# Side-chain replacements in a nanobody against UPF0237 protein RUM_06200

The target is UPF0237 protein RUM_06200, or possibly one domain of it.

Target sequence: MRAVVTVIGKDNVGILHQVSGICAEYRANVIEVTQSVLQDLFAMIMLVDISAMTTDFAVLSDRMNQLGEELGLSIHTMHEDIFNSMHRI

Starting nanobody, numbered sequentially along the chain: QVQLQESGGGLVQAGGSLRLSCAASGSIVIIFSMGWYRQAPGKEREFVAGIGILGKTDYADSVKGRFTISRDNDTVYLQMNSLKPEDTAVYYCAAKDLLGEGLGEGYSYWGQGTQVTVSS

Co-folded model of the target and the binder:
Amino acid sequence: MRAVVTVIGKDNVGILHQVSGICAEYRANVIEVTQSVLQDLFAMIMLVDISAMTTDFAVLSDRMNQLGEELGLSIHTMHEDIFNSMHRI
Amino acid sequence: QVQLQESGGGLVQAGGSLRLSCAASGSIVIIFSMGWYRQAPGKEREFVAGIGILGKTDYADSVKGRFTISRDNDTVYLQMNSLKPEDTAVYYCAAKDLLGEGLGEGYSYWGQGTQVTVSS
């Protein structure tokens, strides 16, 4: 069972560290990271295995949302199925 | 700032095959999804196939089993087999970036189109 974390906003130091740190806290294993910076705009997609998580998905999602509010970033956490349903242009 | 360049179109006999390619270039952060649309004369543009950044594919019913979409980074391919006259259209490459206020709300980019003509 996998989740996707997306991060969009003004680039600043340590975003990847902080997001992956929350994953580690809940035993959510990071599988793949894609990130890019265009000028001062940061974007990241993180694929996470949540099969061994010690808490509910909602706890992870709430912590990620709180981090986004603290850093002024748009951070969303969703199940992989939901993420993949948004492809069509 | 973002450019999509299609190639691989042309004239082919019914039952034949073509492979379309589309490369994205320019100032783009992350391409969330890429795909192909087509438009025949006098018809509305319609979805053909799409592929997301995680590799999930989606196809219009009319092309399932005949067309295969694939992606390598910022380049998307459409393998078209068992072509029929009704596949005749201008094929447009499309891409959506990750930017925007919500998921799926990124900016959309379109290529200039490549003509595919299938003769009987």

All structures and binding effects described here, however plausible, are computed predictions and have not been measured.

## Lys96Ile

Lys96Ile, in the nanobody's CDR3, is predicted to diminish binding sharply relative to the starting design. The lysine hydrogen-bonds to the backbone of target Arg88 and lies against Ile89, at the target's C-terminus. Isoleucine has neither the reach nor a polar tip, which may explain the loss, although the mutant gives no reliable pose to inspect. Lys96 stays.

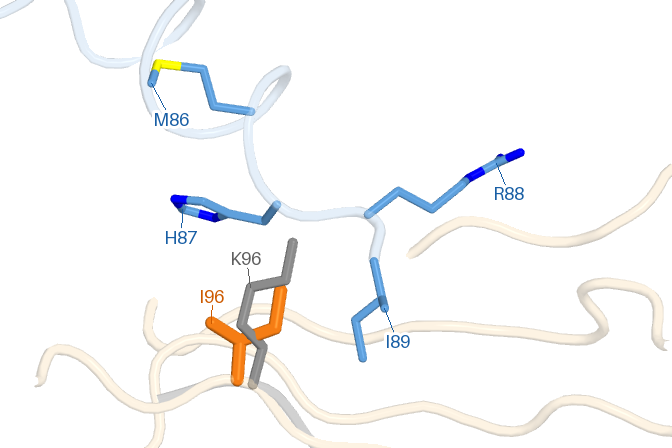
Lys96Ile, with the old side chain in gray, the new one in orange and target Met86, His87, Arg88 and Ile89 in blue. In every panel, a dashed line is a polar contact in that particular model; some don't hold up in repeat predictions, and the text doesn't count them.

## Ile30Leu

Ile30Leu, in CDR1, leaves predicted binding essentially unchanged. Isoleucine rests on target strand residues Thr34, Gln35, Ala43 and Met44. Leucine keeps the last two and trades the others for Ser36 and Ile45, while nanobody Ser27 loses contact with target Leu38. The patch seems to accept either aliphatic shape, and Ile30 is retained.

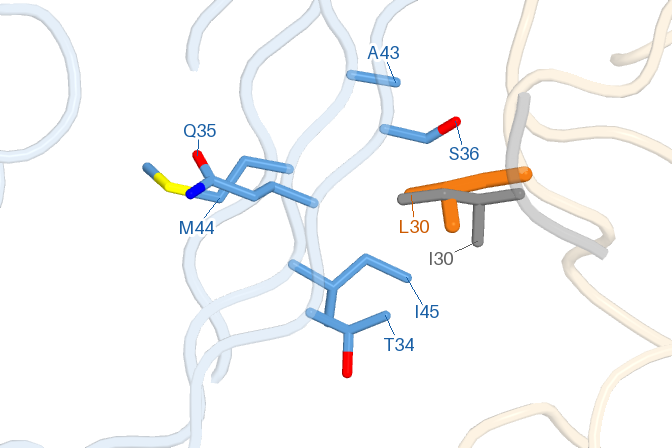
Ile30Leu beside target Thr34, Gln35, Ser36, Ala43, Met44 and Ile45.

## Ser33Arg

The CDR1 replacement Ser33Arg is predicted to diminish binding. Like serine, arginine touches target His87 and hydrogen-bonds to its backbone, and it also reaches Arg88 and Ile89. However, nanobody Phe32 loses its contacts with target Phe83 and Met86. A long, positive side chain may crowd this site and sit poorly beside the target's own arginine. The replacement is dropped.

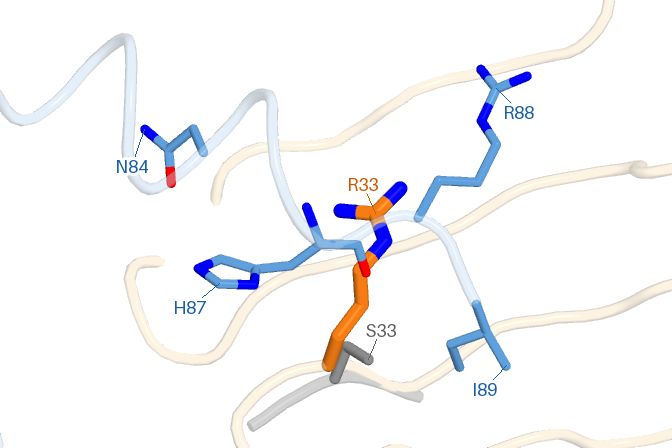
Ser33Arg with target Asn84, His87, Arg88 and Ile89.

## Leu54Phe

Leu54Phe, in CDR2, is predicted to boost binding. Leucine touches only Phe83 of the target, whereas phenylalanine lies across the strand residues Glu32, Ile45 and Leu47. The broad ring probably covers this largely nonpolar surface more fully.

Other contacts shift too. Nanobody Ile53 meets target Thr34, Leu98 meets target Thr6, and Lys96 gains a hydrogen bond to the backbone of target Met86. Nanobody Ser27, Val29 and Phe32 lose touch with target Leu38, Ala43 and Met86, respectively. This mutant becomes the best design so far.

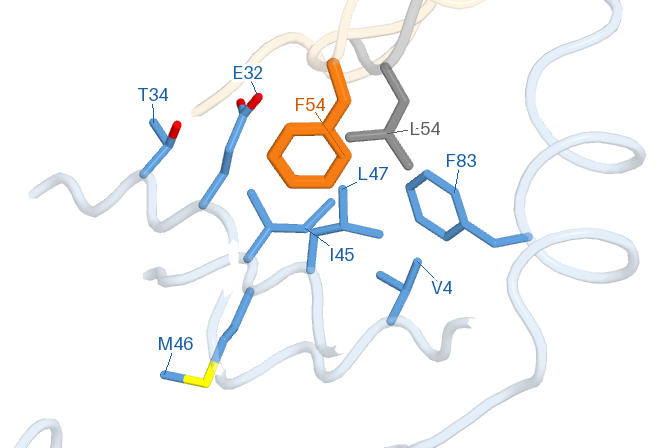
Leu54Phe among target Val4, Glu32, Thr34, Ile45, Leu47 and Phe83.

## Ser33Ala

With Ser33Ala, the prediction is a boost in binding over the best design so far. Serine's hydrogen bond to the backbone of target His87 disappears, and the alanine methyl group meets target Ile89. That bond is evidently dispensable. Considering the arginine result as well, a small, nonpolar side chain appears to fit best here. Ala33 is carried forward with Phe54.

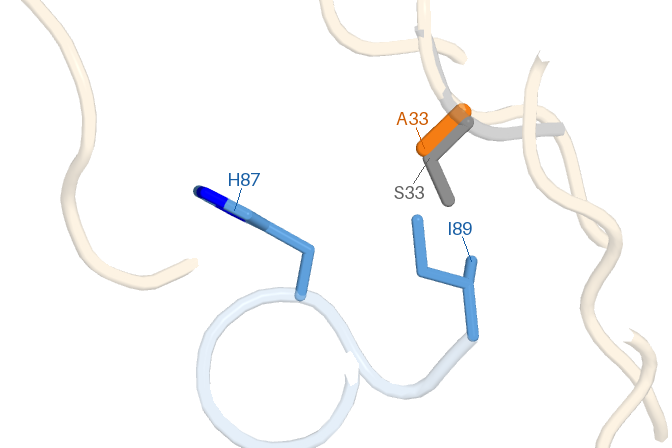
Ser33Ala next to target His87 and Ile89.

## Val29Ala

Shortening a CDR1 side chain with Val29Ala is predicted to diminish binding. The main-chain hydrogen bond to target Ser36 survives, but valine's contact with target Leu38 does not. A single methyl group may cover too little of the target or support the loop less well. Val29 is kept.

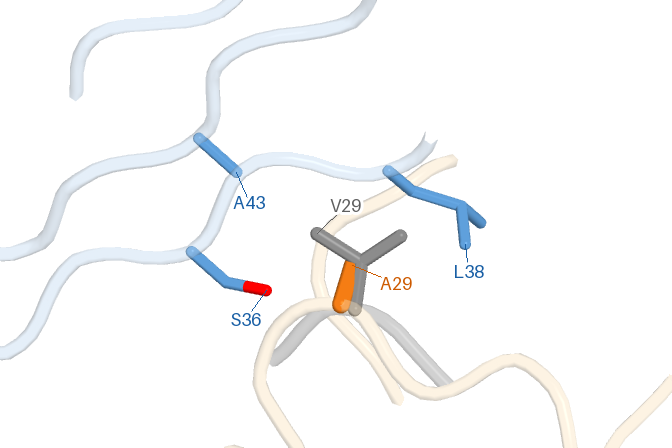
Val29Ala near target Ser36, Leu38 and Ala43.

## Phe54Ala

Phe54Ala is predicted to diminish binding severely. In the best design so far, the CDR2 ring covers target Val4, Glu32, Ile45 and Leu47. With alanine, no dependable bound arrangement emerges. The order of phenylalanine, then leucine, then alanine suggests that hydrophobic bulk is what counts here. Phe54 remains.

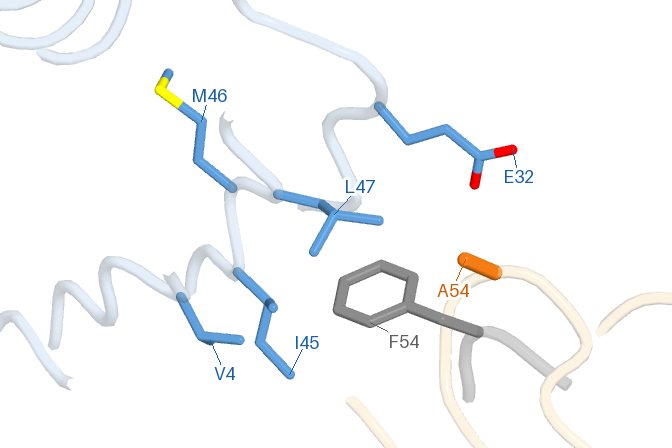
Phe54Ala with target Val4, Glu32, Ile45, Met46 and Leu47.

## Glu105Asp

A boost in binding is predicted for Glu105Asp, in CDR3. Glutamate has no persistent contact with the target, and aspartate, one methylene shorter with the same charge, only grazes target Met86. Nanobody Val29 meanwhile loses its contact with target Leu38. These contacts do not explain the gain. Asp105 joins the best design so far.

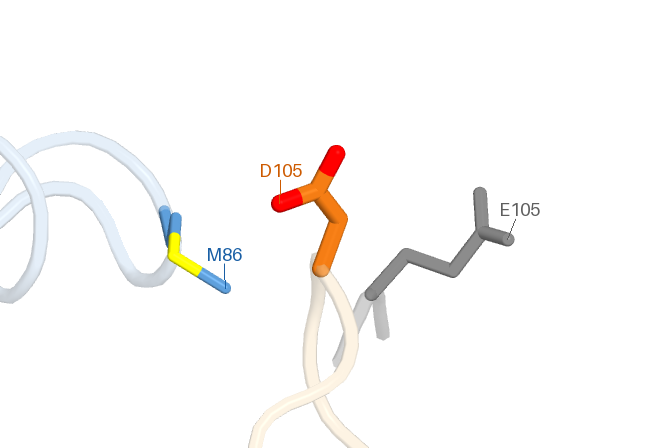
Glu105Asp alongside target Met86.

## Ile53His

Ile53His, in CDR2, is predicted to diminish binding. Histidine keeps isoleucine's contacts with target Thr34 and Ile45 and adds a hydrogen bond to Thr34. Elsewhere, nanobody Val29 picks up target Leu38 and Ala43, and Tyr37 picks up target Ile89, but nanobody Phe32 and Lys96 both lose contact with target His87. The new bond may not repay the cost of burying a polar ring against a hydrophobic residue. Ile53 stays.

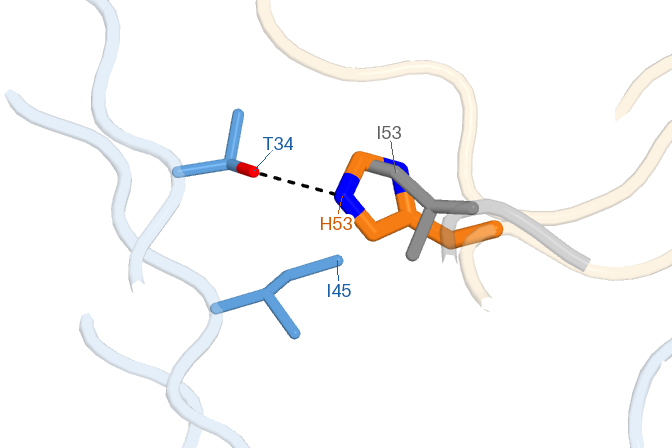
Ile53His against target Thr34 and Ile45.

## Ala94Tyr

Ala94Tyr, at the base of CDR3, is predicted to boost binding. Alanine makes no lasting target contact in the best design so far. Tyrosine lies against target Ile89 and hydrogen-bonds to the backbone of target His87. It probably succeeds by offering both a ring for the nonpolar side chain and a hydroxyl that reaches the main chain. Tyr94 is carried forward.

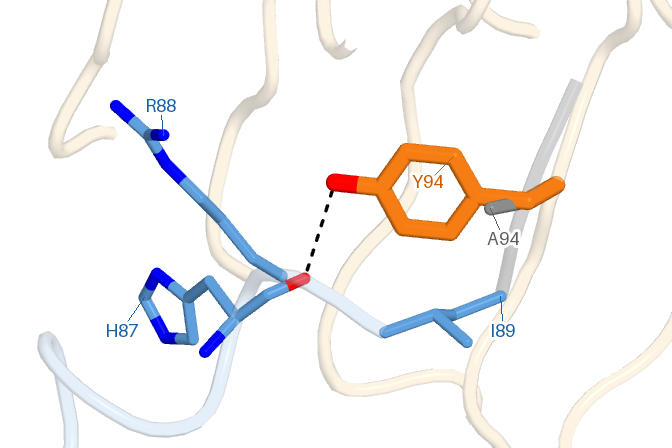
Ala94Tyr with target His87, Arg88 and Ile89.

## Val29Gln

Predicted binding holds about steady with Val29Gln. The CDR1 main chain still bonds to target Ser36. Glutamine adds hydrogen bonds to the Ser36 side chain and to the backbone of target Ser36 and Leu41, and it touches target Ala43. These bonds may do little more than replace those the same groups would make with water. The position seems to tolerate polarity better than truncation, and Val29 is retained.

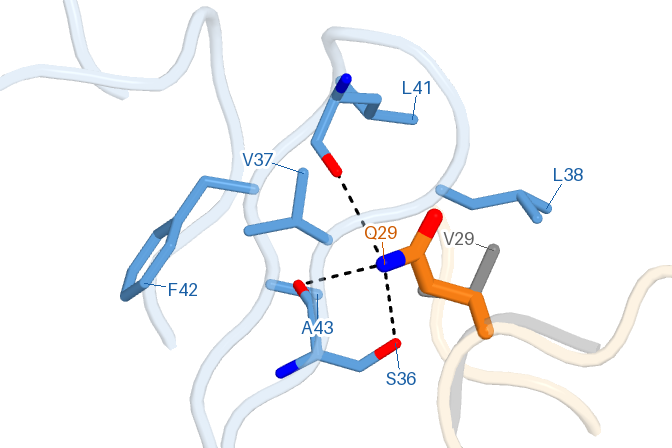
Val29Gln among target Ser36, Leu38, Leu41 and Ala43.

## Phe54Ala with Asp105 and Tyr94 present

In this background, Phe54Ala is again predicted to diminish binding drastically. The ring now spans target Phe83 as well as Val4, Glu32, Ile45 and Leu47, and without it the complex cannot be modelled with confidence. The gains in CDR3 apparently cannot make up for this hydrophobic anchor, so Phe54 stays.

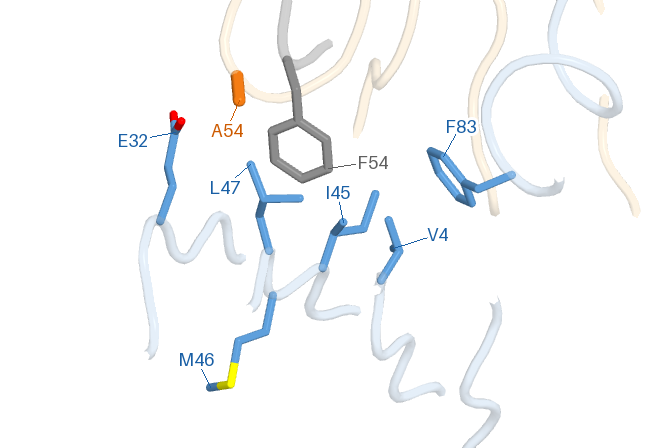
Phe54Ala with target Val4, Glu32, Ile45, Leu47 and Phe83.

## Tyr94His

Tyr94His is predicted to diminish binding. Tyrosine's hydrogen bond to the backbone of target His87 and its contact with target Ile89 both vanish, and histidine finds no stable partner, although nanobody Val29 gains a contact with target Leu41. Like alanine, histidine is probably too short to bridge the gap, so an aromatic ring alone is not enough. Tyr94 is kept.

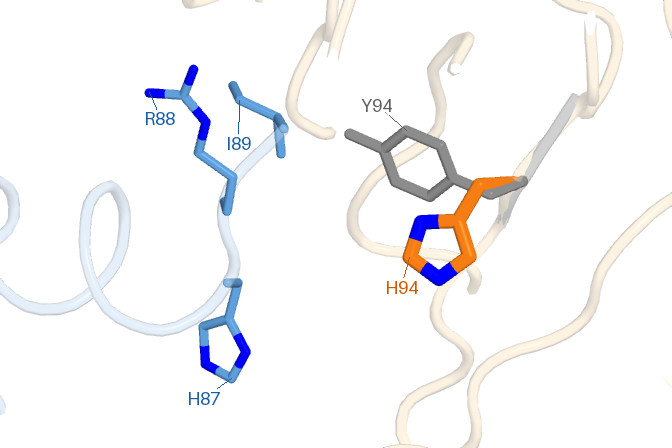
Tyr94His beside target His87, Arg88 and Ile89.

## Ser108Met

For Ser108Met, in CDR3, the prediction is diminished binding. Serine sits against target Ile89, while methionine makes no consistent target contact. Although a hydrophobic side chain might seem a natural partner for isoleucine, there may be room here only for a small one. Ser108 remains.

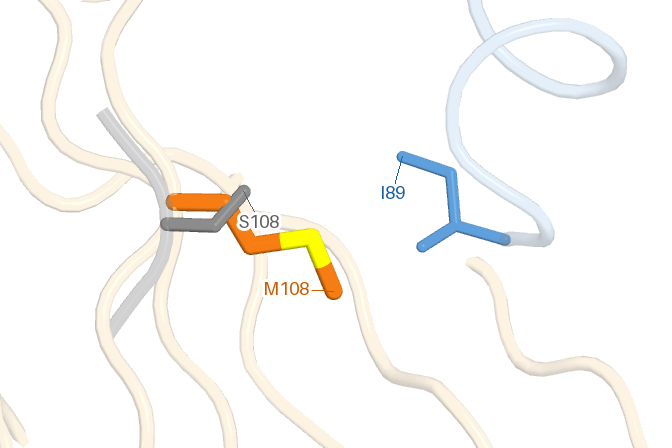
Ser108Met near target Ile89.

## Phe32Val

The CDR1 replacement Phe32Val is predicted to diminish binding greatly. Valine touches the same helical residues of the target as phenylalanine, Phe83 and His87, but nanobody Asp58 loses its salt bridge with target Arg88. A small branched side chain presumably fills less of the space beside those two rings, and the broken salt bridge hints at a wider disturbance. Phe32 is retained.

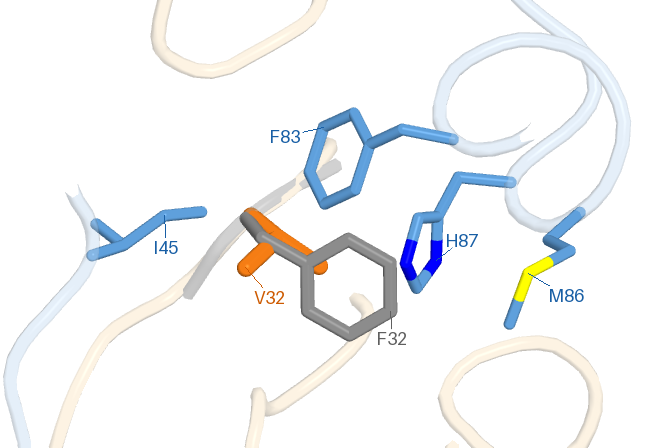
Phe32Val with target Ile45, Phe83, Met86 and His87.

## Leu98Thr

A steep fall in binding is predicted for Leu98Thr, in CDR3. Leucine nestles against Thr6 and Ile8 on a target strand. Threonine merely brushes target Ile8, Ala43 and Ile45, and nanobody Ile53 loses its contact with target Ile45. The shorter, more polar side chain probably leaves this hydrophobic surface poorly covered. Leu98 stays.

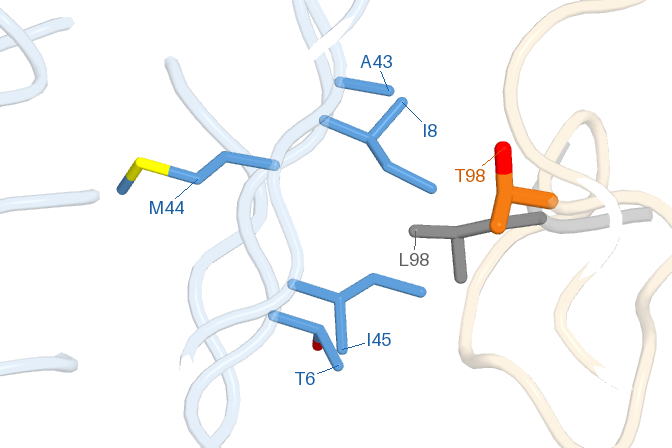
Leu98Thr over target Thr6, Ile8, Ala43 and Ile45.

## Lys56Phe

Lys56Phe, in CDR2, makes no appreciable difference to predicted binding. Both side chains touch target Asn84, and phenylalanine also reaches target His87. Nanobody Phe47 and Asp58 gain contacts with that histidine, Asp58 through a hydrogen bond. In exchange, nanobody Phe32 loses His87, and Asp58 gives up its salt bridge to target Arg88. The gains and losses appear to cancel, and Lys56 is kept.

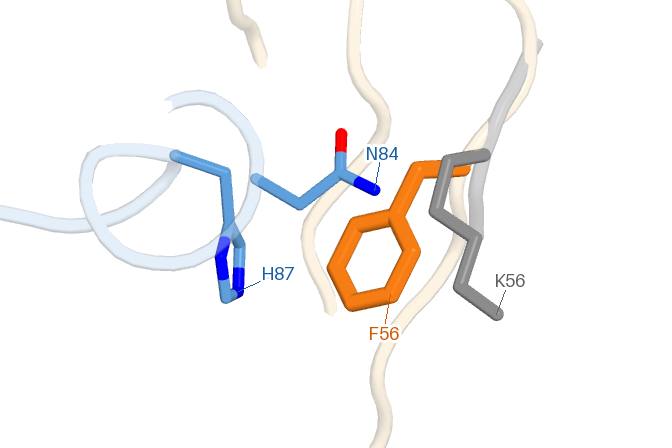
Lys56Phe beside target Asn84 and His87.

## The best design and what the target favors

The best design overall is Ser33Ala + Leu54Phe + Ala94Tyr + Glu105Asp. Together these replacements are predicted to boost binding greatly over the starting nanobody, and the interface is modelled with confidence.

Final nanobody: QVQLQESGGGLVQAGGSLRLSCAASGSIVIIFAMGWYRQAPGKEREFVAGIGIFGKTDYADSVKGRFTISRDNDTVYLQMNSLKPEDTAVYYCYAKDLLGEGLGDGYSYWGQGTQVTVSS

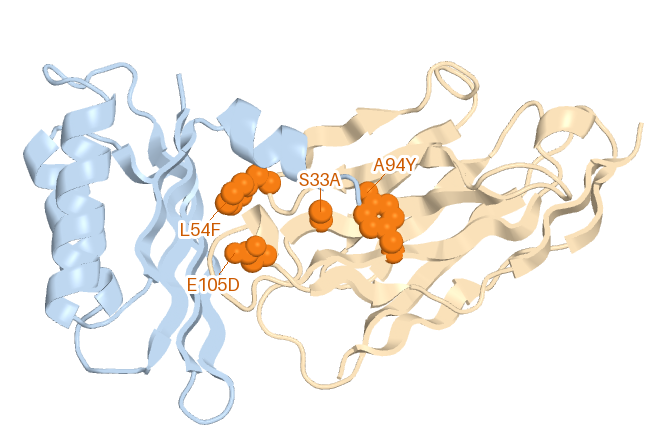
The whole final complex, with the target in pale blue, the nanobody in pale orange and the side chains that differ from the start as orange spheres.

On the target's strands, the predictions favor hydrophobic cover. Nanobody position 54 does best with a large ring, spanning target Val4, Glu32, Ile45 and Leu47 and reaching helical Phe83. Leucine is preferred at 98, over target Thr6 and Ile8, and isoleucine at 53, over target Thr34 and Ile45. Position 30 accepts isoleucine or leucine. Position 29 bonds to target Ser36 through its main chain and takes valine or glutamine.

At the target's C-terminal end, the predictions favor close packing combined with hydrogen bonds to the backbone. Nanobody Phe32 lies against target Phe83 and His87, while nanobody Tyr94, Lys96 and Tyr37 bond to the target main chain from Met86 to Ile89. Small residues suit nanobody positions 33 and 108. Position 56 takes lysine or phenylalanine, and aspartate is preferred at 105 for reasons that remain unclear. Nanobody Asp58 pairs with target Arg88, although that salt bridge can be exchanged for other contacts.

The predictions argue most strongly against shrinking nanobody Phe32, Phe54 or Leu98, or giving up the long, polar Lys96. They also disfavor long side chains at 33 and 108, histidine at 53 or 94, and alanine at 29. Extra hydrogen bonds alone bring no assured gain, and the computed results more often favor a side chain whose size and polarity match the surface beneath it.